Side-chain replacements in a minibinder against a DUF2383 protein

The target was a DUF2383 domain-containing protein from Desulfovibrionaceae. Its site combined a helical surface, rich in aromatic and aliphatic side chains, with an exposed strand and a charged loop.

Target sequence: MMANVQTARDVIEQTKAFHKRLGSFYKELSDTVEKERVKLLLDYMSRHHDRLAAIMDEYGEGLSERVLKTWFMYVHKECDLSPFFSAKLGPDMTTNEVMKVAIDLDKCLLETYEAMIQNDIPDDVSEVFQGLLDMEKRENIKLAKSALRIETL

Starting minibinder, 93 residues: GPSSFEALLKGFPFLDKKPLVSVNITLDEKDGKPTFTASAKGQEKYPDAAKKLSKEANDLLKEANKDNSEETIAKAFDKVAQKVVDTEKKLEQ

The predicted pose of the binder on its target:
Amino acid sequence: MMANVQTARDVIEQTKAFHKRLGSFYKELSDTVEKERVKLLLDYMSRHHDRLAAIMDEYGEGLSERVLKTWFMYVHKECDLSPFFSAKLGPDMTTNEVMKVAIDLDKCLLETYEAMIQNDIPDDVSEVFQGLLDMEKRENIKLAKSALRIETL
Amino acid sequence: GPSSFEALLKGFPFLDKKPLVSVNITLDEKDGKPTFTASAKGQEKYPDAAKKLSKEANDLLKEANKDNSEETIAKAFDKVAQKVVDTEKKLEQ
């Protein structure tokens, strides 16, 4: 068992990469699903994550080297998505199934941010990860609202 | 399908579960000298473990704060990382 050792810069760059890869994933999945409402949801989610990746670029550029060079050490317990991988992601996928995938992936990201927020950490570092956590939570609410609107079309 | 989705997520360092404890190390300047300081966080049911880990981590950083050579810093960081692992194992028992 080894500790994961990463900087705040690493976490921010990994978050950007996560959003970019999800944007590409949702677009690819949109091309395979047959239900029009599911295509609309996946296209929205793809653009949503592409926008978040661009925001992460700008966010990182505004941070001091002191913040970016903060090291975090913890035992990494990899996100277990095996229950998802047993389910078929295919042409007949529903909006509820898409939202379940999205929520579970976001949970893993939120847990990572929460691990970076600590009581005795300097305020400028803590504010960075609290801000990222708050942003992701707000964006999850927007996504859920958009999914509900798509269901009522 | 499923293999494409698994490949997408491979290698992301994201957490399924909160670590039981974690350490952060910041680098600041005190009296014109670079100084490493550690702080630890733990789940609410382990407040004593986090407090102990914070003290132990800072004790281990004393060598790096005396001698800012890259080798001494790397050795101190390795020892802190090992202490994080050891603490996690004890709490899982």

The binder's first helix and following loop lay against the target's helices, around Phe18, Phe25 and Leu105. Its first strand paired with target Trp71 and Met73, and its third helix covered that strand and reached target Lys77. All structures and outcomes here came from computational prediction, and none was confirmed by experiment.

The first trial combined F5I, F12W and P13K in the binder and scored about level with the start. Phe5 had rested against target Phe25, Phe84, Leu89 and Val101, whereas isoleucine only grazed Phe25. Tryptophan at 12 kept target Phe18 and traded Arg21 for Leu81 and Leu105, while Lys13 lost proline's contact with target Gln14. Gains may have offset losses, and the starting design stayed.

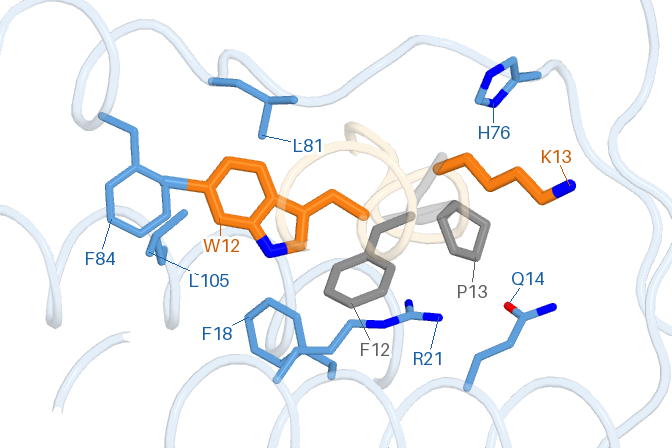
F12W and P13K are shown with old side chains in gray, new ones in orange, and target residues, including Gln14, Phe18 and Leu105, in blue. Here and below, any dashes link polar atoms that lie close in one sampled model; the text counts only contacts that most of the models share.

The second trial, L8P, F12Y and V85K, was predicted to bind far worse. Binder Leu8 and Phe12 had both contacted target Arg21, and binder Val85 the target's N-terminus. No reliable pose emerged. Proline may have disrupted the first helix, though its effect was not isolated.

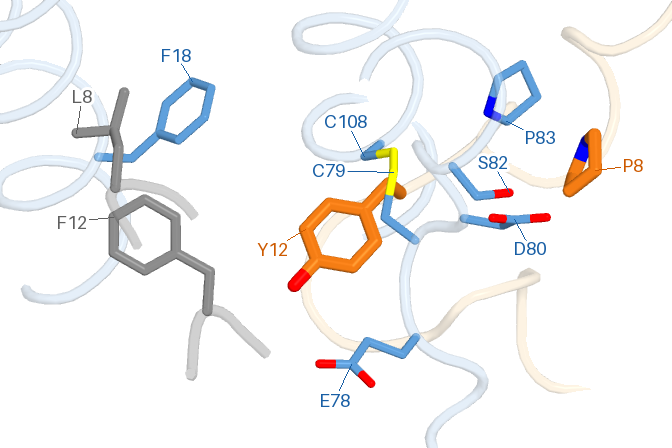
F12Y and L8P are overlaid on the earlier pose, near target Phe18, Cys79 and Asp80.

Next, F14L with V23Y scored far below the start. Binder Phe14 had nestled against target Phe18, Cys108 and Leu109, and Val23 had paired its backbone with target Met73. The variant could not be placed with confidence, so lost loop packing and a crowded strand both remained possible explanations.

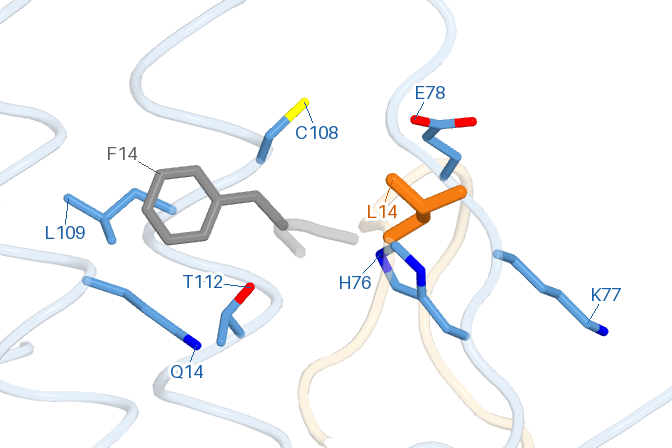
F14L is laid onto the earlier pose, beside target His76, Cys108 and Leu109.

With E6M and F14N, predicted affinity hardly moved, and neither was kept. Position 6 lost its contact with target Phe85, and Asn14 only brushed target Asn4, Gln14, Tyr74 and His76. The contacts did not explain this tolerance, but it suggested that Phe14 was dispensable here and cast suspicion on V23Y in the previous trial.

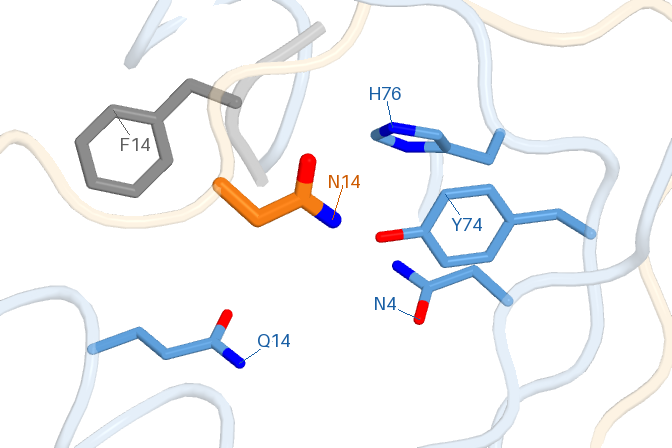
F14N appears near target Gln14, Tyr74 and His76, with the old binder overlaid on the new pose.

The fifth trial, D16E and V85L, was also computed to be neutral and was set aside. Glu16 preserved the backbone hydrogen bond to target Lys77 but put its negative charge near target Asp80. Leu85 held only Met1 of the target's N-terminal residues. Neither shift appeared to matter much.

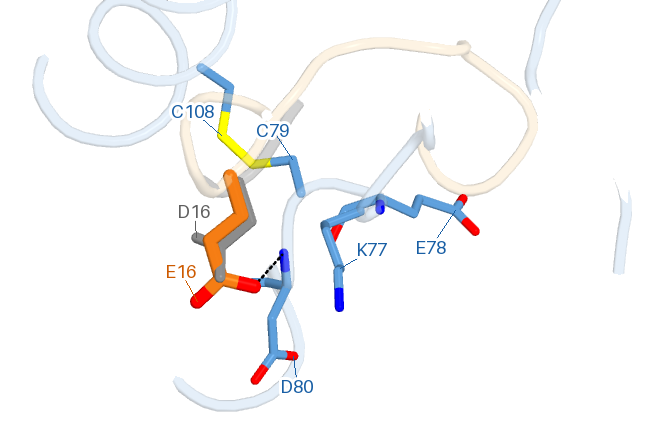
D16E is shown beside target Lys77, Cys79 and Asp80.

F5V with E88R was predicted to weaken binding greatly, and gave no trustworthy pose. Valine shrank a hydrophobic contact on the first helix. Glu88 had formed a salt bridge with target Lys77, so arginine there plausibly turned attraction into repulsion.

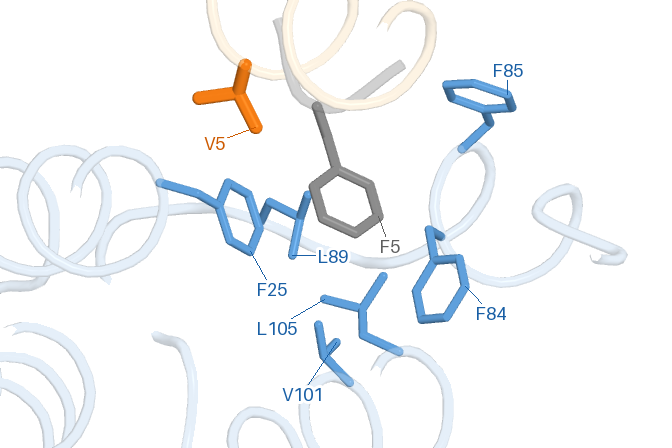
F5V is shown with target Phe25, Phe84, Leu89 and Val101.

The seventh trial brought D28L, F36V and A81V, and predicted affinity decreased sharply. Asp28 had paired with target Arg66, Phe36 had leaned on target Trp71, and Ala81 had sat just within reach of target Ala3, Val5 and Met73. Without a dependable structure, lost charge pairing, lost aromatic contact and crowding could not be told apart.

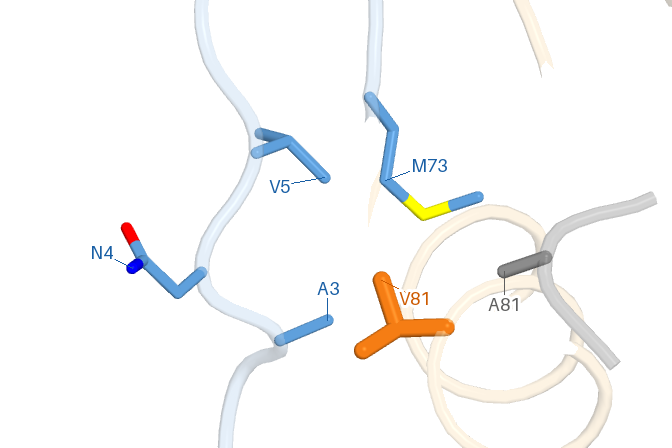
A81V is shown near target Ala3, Val5 and Met73.

Replacing loop residues with F12W, F14Y and L15N was computed to be strongly unfavorable, and the binder's placement became uncertain. Leu15 had fitted among target Tyr74, His76, Glu111 and Thr112. Since Trp12 and a change at 14 had each been tolerated in other combinations, the polar Asn15 was a reasonable suspect, although tyrosine's added hydroxyl could also have interfered.

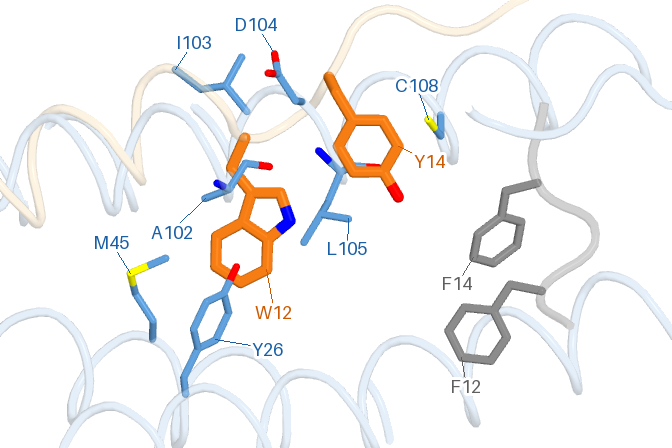
F14Y and F12W are overlaid on the earlier pose, with target Tyr26, Leu105 and Cys108.

The ninth trial, V21A and A40L, scored far below the start and yielded no credible pose. Val21 had only skimmed target Tyr74, and Ala40 had made no lasting contact. The interface offered little explanation, though the binder's own strands may have been disturbed.

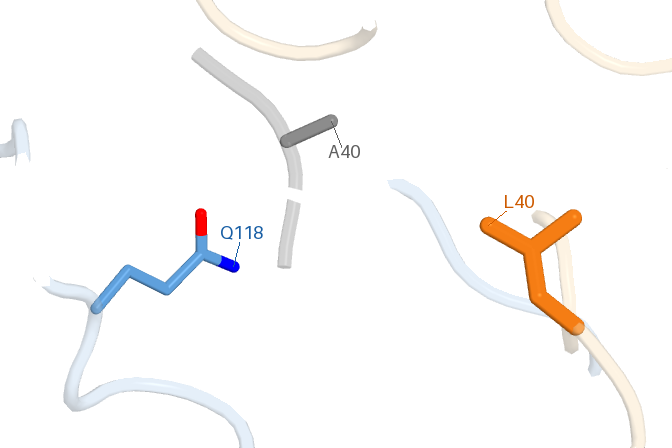
A40L is laid onto the earlier pose, with target Gln118.

Then came F5G and K17G, which together were predicted to bind better. Gly5 gave up the ring's packing and only grazed target Phe25 and Phe85. Position 17, formerly in light contact with target Lys77, now made a backbone hydrogen bond to target Glu111. Glycine's flexibility may have let the loop settle, outweighing the lost packing at 5 and around target Trp71. This became the best design so far.

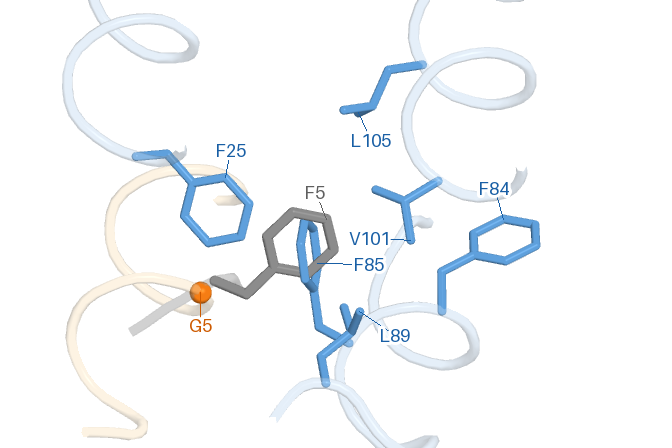
F5G is shown with target Phe25, Phe84 and Phe85.

On that background, G11W and S39Q decreased predicted affinity by a wide margin. Trp11 reached target Arg21, where glycine had made no stable contact, but Gln39 lost serine's hydrogen bond to the backbone of target Asn119. Binder Phe14 also lost its backbone bond to target Cys79 and its packing on Cys108. The added bulk may have displaced the loop.

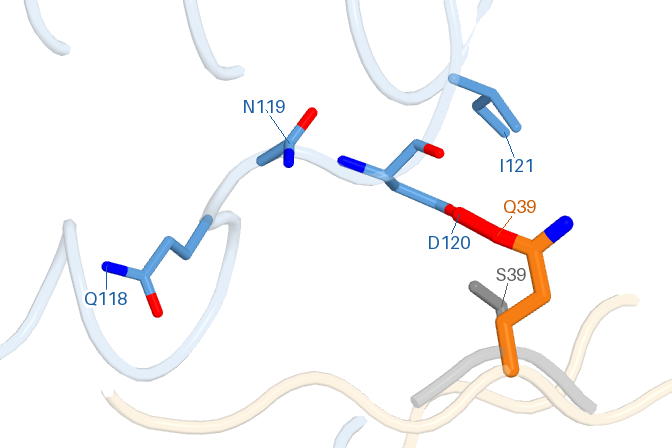
S39Q is shown near target Gln118, Asn119 and Asp120.

The twelfth trial, G5R, L9K and K10R, was predicted to bind worse. Arg5 gained packing on target Phe85 and Leu89 and a hydrogen bond to the Phe85 backbone, while position 10 stayed peripheral. Lys9, however, lost leucine's contact with target Leu81, and the binder's loop shed contacts too. Charged side chains may have suited this oily patch poorly.

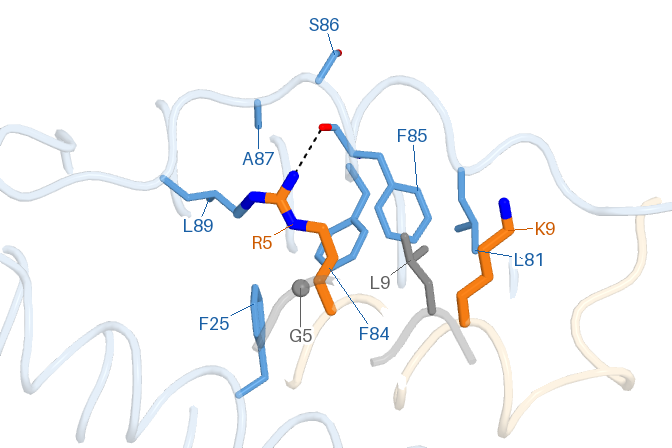
G5R and L9K are shown against target Leu81, Phe85 and Leu89.

L15E, K41I and A81L scored far below the best design so far, with no reliable placement. Glutamate put a negative charge where Leu15 had packed beside target Glu111. Isoleucine could not reproduce Lys41's side-chain hydrogen bonds to the backbone of target Glu114 and Ile117, and leucine enlarged position 81. Any of these could have contributed.

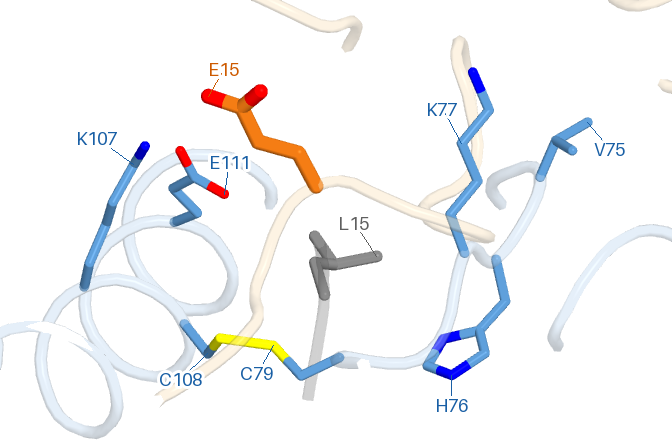
L15E is overlaid on the earlier pose, among target His76, Cys108 and Glu111.

The fourteenth trial, S3L, D16G and G17K, was predicted to strengthen binding. Leu3 reached target Phe25 and Glu28, where serine had made no steady contact. Gly16 hydrogen-bonded through its backbone to target Thr112. The restored Lys17 took over Asp16's backbone bond to target Lys77 and formed a salt bridge with target Asp80. Added hydrophobic cover and better charge matching were both plausible causes, and all three replacements were carried forward.

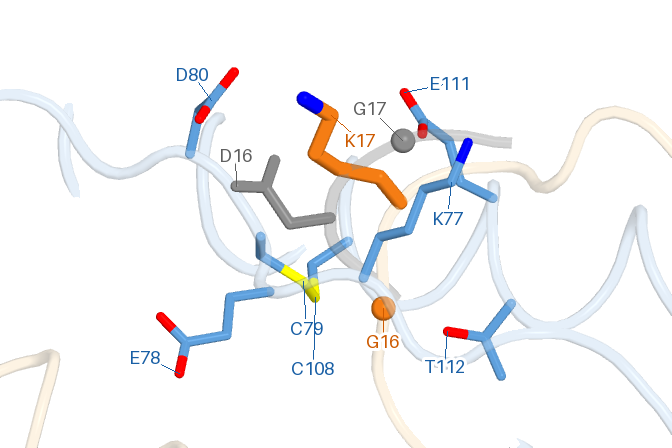
D16G and G17K are shown with target Lys77, Asp80 and Thr112.

F77L with E92S was computed to be unfavorable. Binder Leu77 still touched target Trp71 and Met73, though with a smaller surface than phenylalanine, while Ser92 lost the salt bridge to target Lys77. The missing charge pair was the more visible loss, but poorer packing could not be excluded.

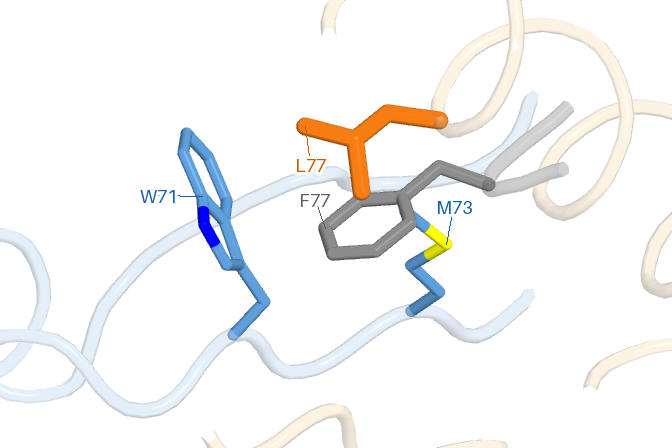
F77L is shown against target Trp71 and Met73.

In the sixteenth trial, G5V and G11Q increased predicted affinity. Val5 settled against target Phe84, where glycine had only brushed nearby residues, and Gln11 lightly touched target Arg21. Binder Leu8 also gained target Phe18 and Leu22. Replacing two glycines may have steadied the first helix as well as adding packing. Both were kept, and valine's acceptance here made E88R the likelier problem in the sixth trial.

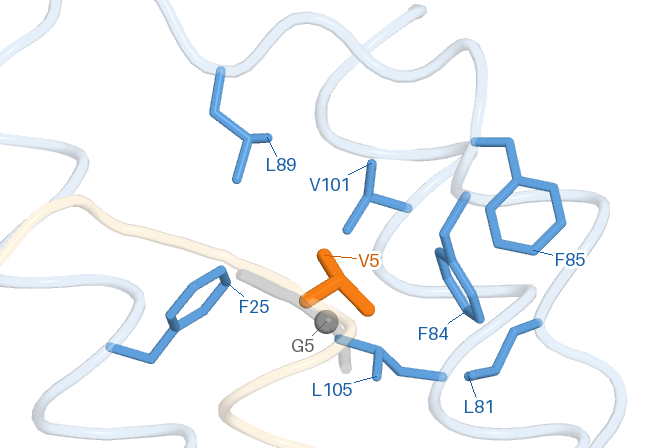
G5V is shown with target Phe25, Leu81 and Phe84.

E88S with E92D scored about the same as the best design so far and was not adopted. Ser88 kept target Val75 but lost Met1 and the salt bridge to Lys77, while Asp92 preserved its own bridge to that lysine. An acid at 92 may have been enough.

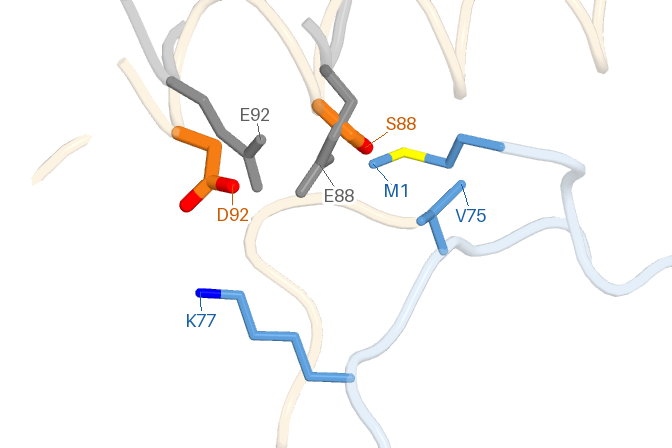
E88S and E92D are shown with target Met1, Val75 and Lys77.

The eighteenth trial, F12G, K17I and D28G, was predicted to bind far worse. Gly12 lost the ring's packing on target Ala17, Phe18 and Arg21. Ile17 kept the backbone bond to target Lys77 but left Asp80 for Tyr74, His76 and Thr112, and Gly28 lost the salt bridge to target Arg66. The new contacts apparently could not repay these losses.

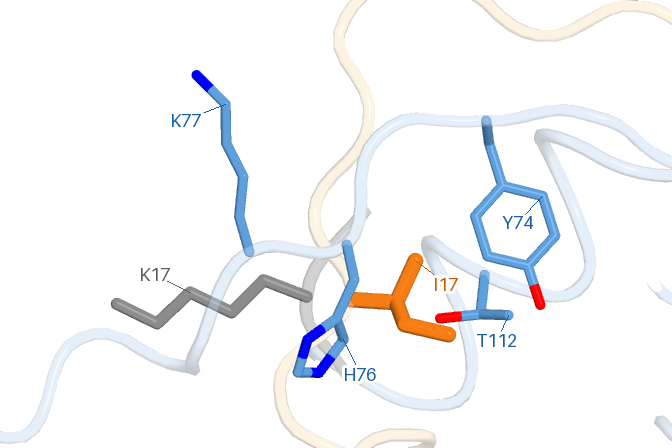
K17I appears near target Tyr74, His76, Lys77 and Thr112, with the old binder overlaid on the new pose.

The best design overall came from the sixteenth trial. It differed from the start by S3L, F5V, G11Q and D16G, scored far above it, and had a confidently predicted interface.

Final sequence: GPLSVEALLKQFPFLGKKPLVSVNITLDEKDGKPTFTASAKGQEKYPDAAKKLSKEANDLLKEANKDNSEETIAKAFDKVAQKVVDTEKKLEQ

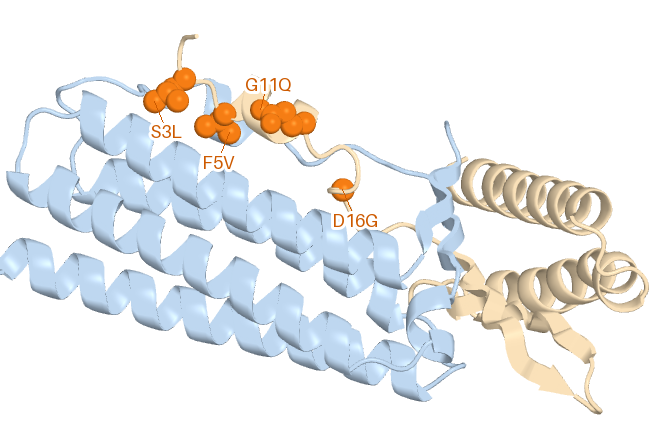
The final complex is shown with the target in pale blue, the binder in pale orange, and side chains that differ from the start as orange spheres.

So what did this target want? Because replacements always came in groups, the preferences at single positions remained inferences. Against the target's helices, the predictions favored hydrophobic binder residues: Leu3, Val5, Leu8 and Leu9, with an aromatic ring at 12. In the binder's loop they favored Leu15, a flexible Gly16 and Lys17 near target Asp80. Large rings at 5 and 14 were not always needed.

Along the target's strand, the favored designs kept backbone pairing through binder Val23 and Ile25, with binder Phe36 and Phe77 over target Trp71. Around that core they matched charges: binder Asp28 to target Arg66, binder Lys41 to target Asp120, and an acid at binder position 92 to target Lys77. The predictions disfavored combinations that removed those partners, put proline or extra positive charge on the first helix's contact face, made position 15 polar, reversed the charge at 88, or added bulk at 23, 39, 40 or 81.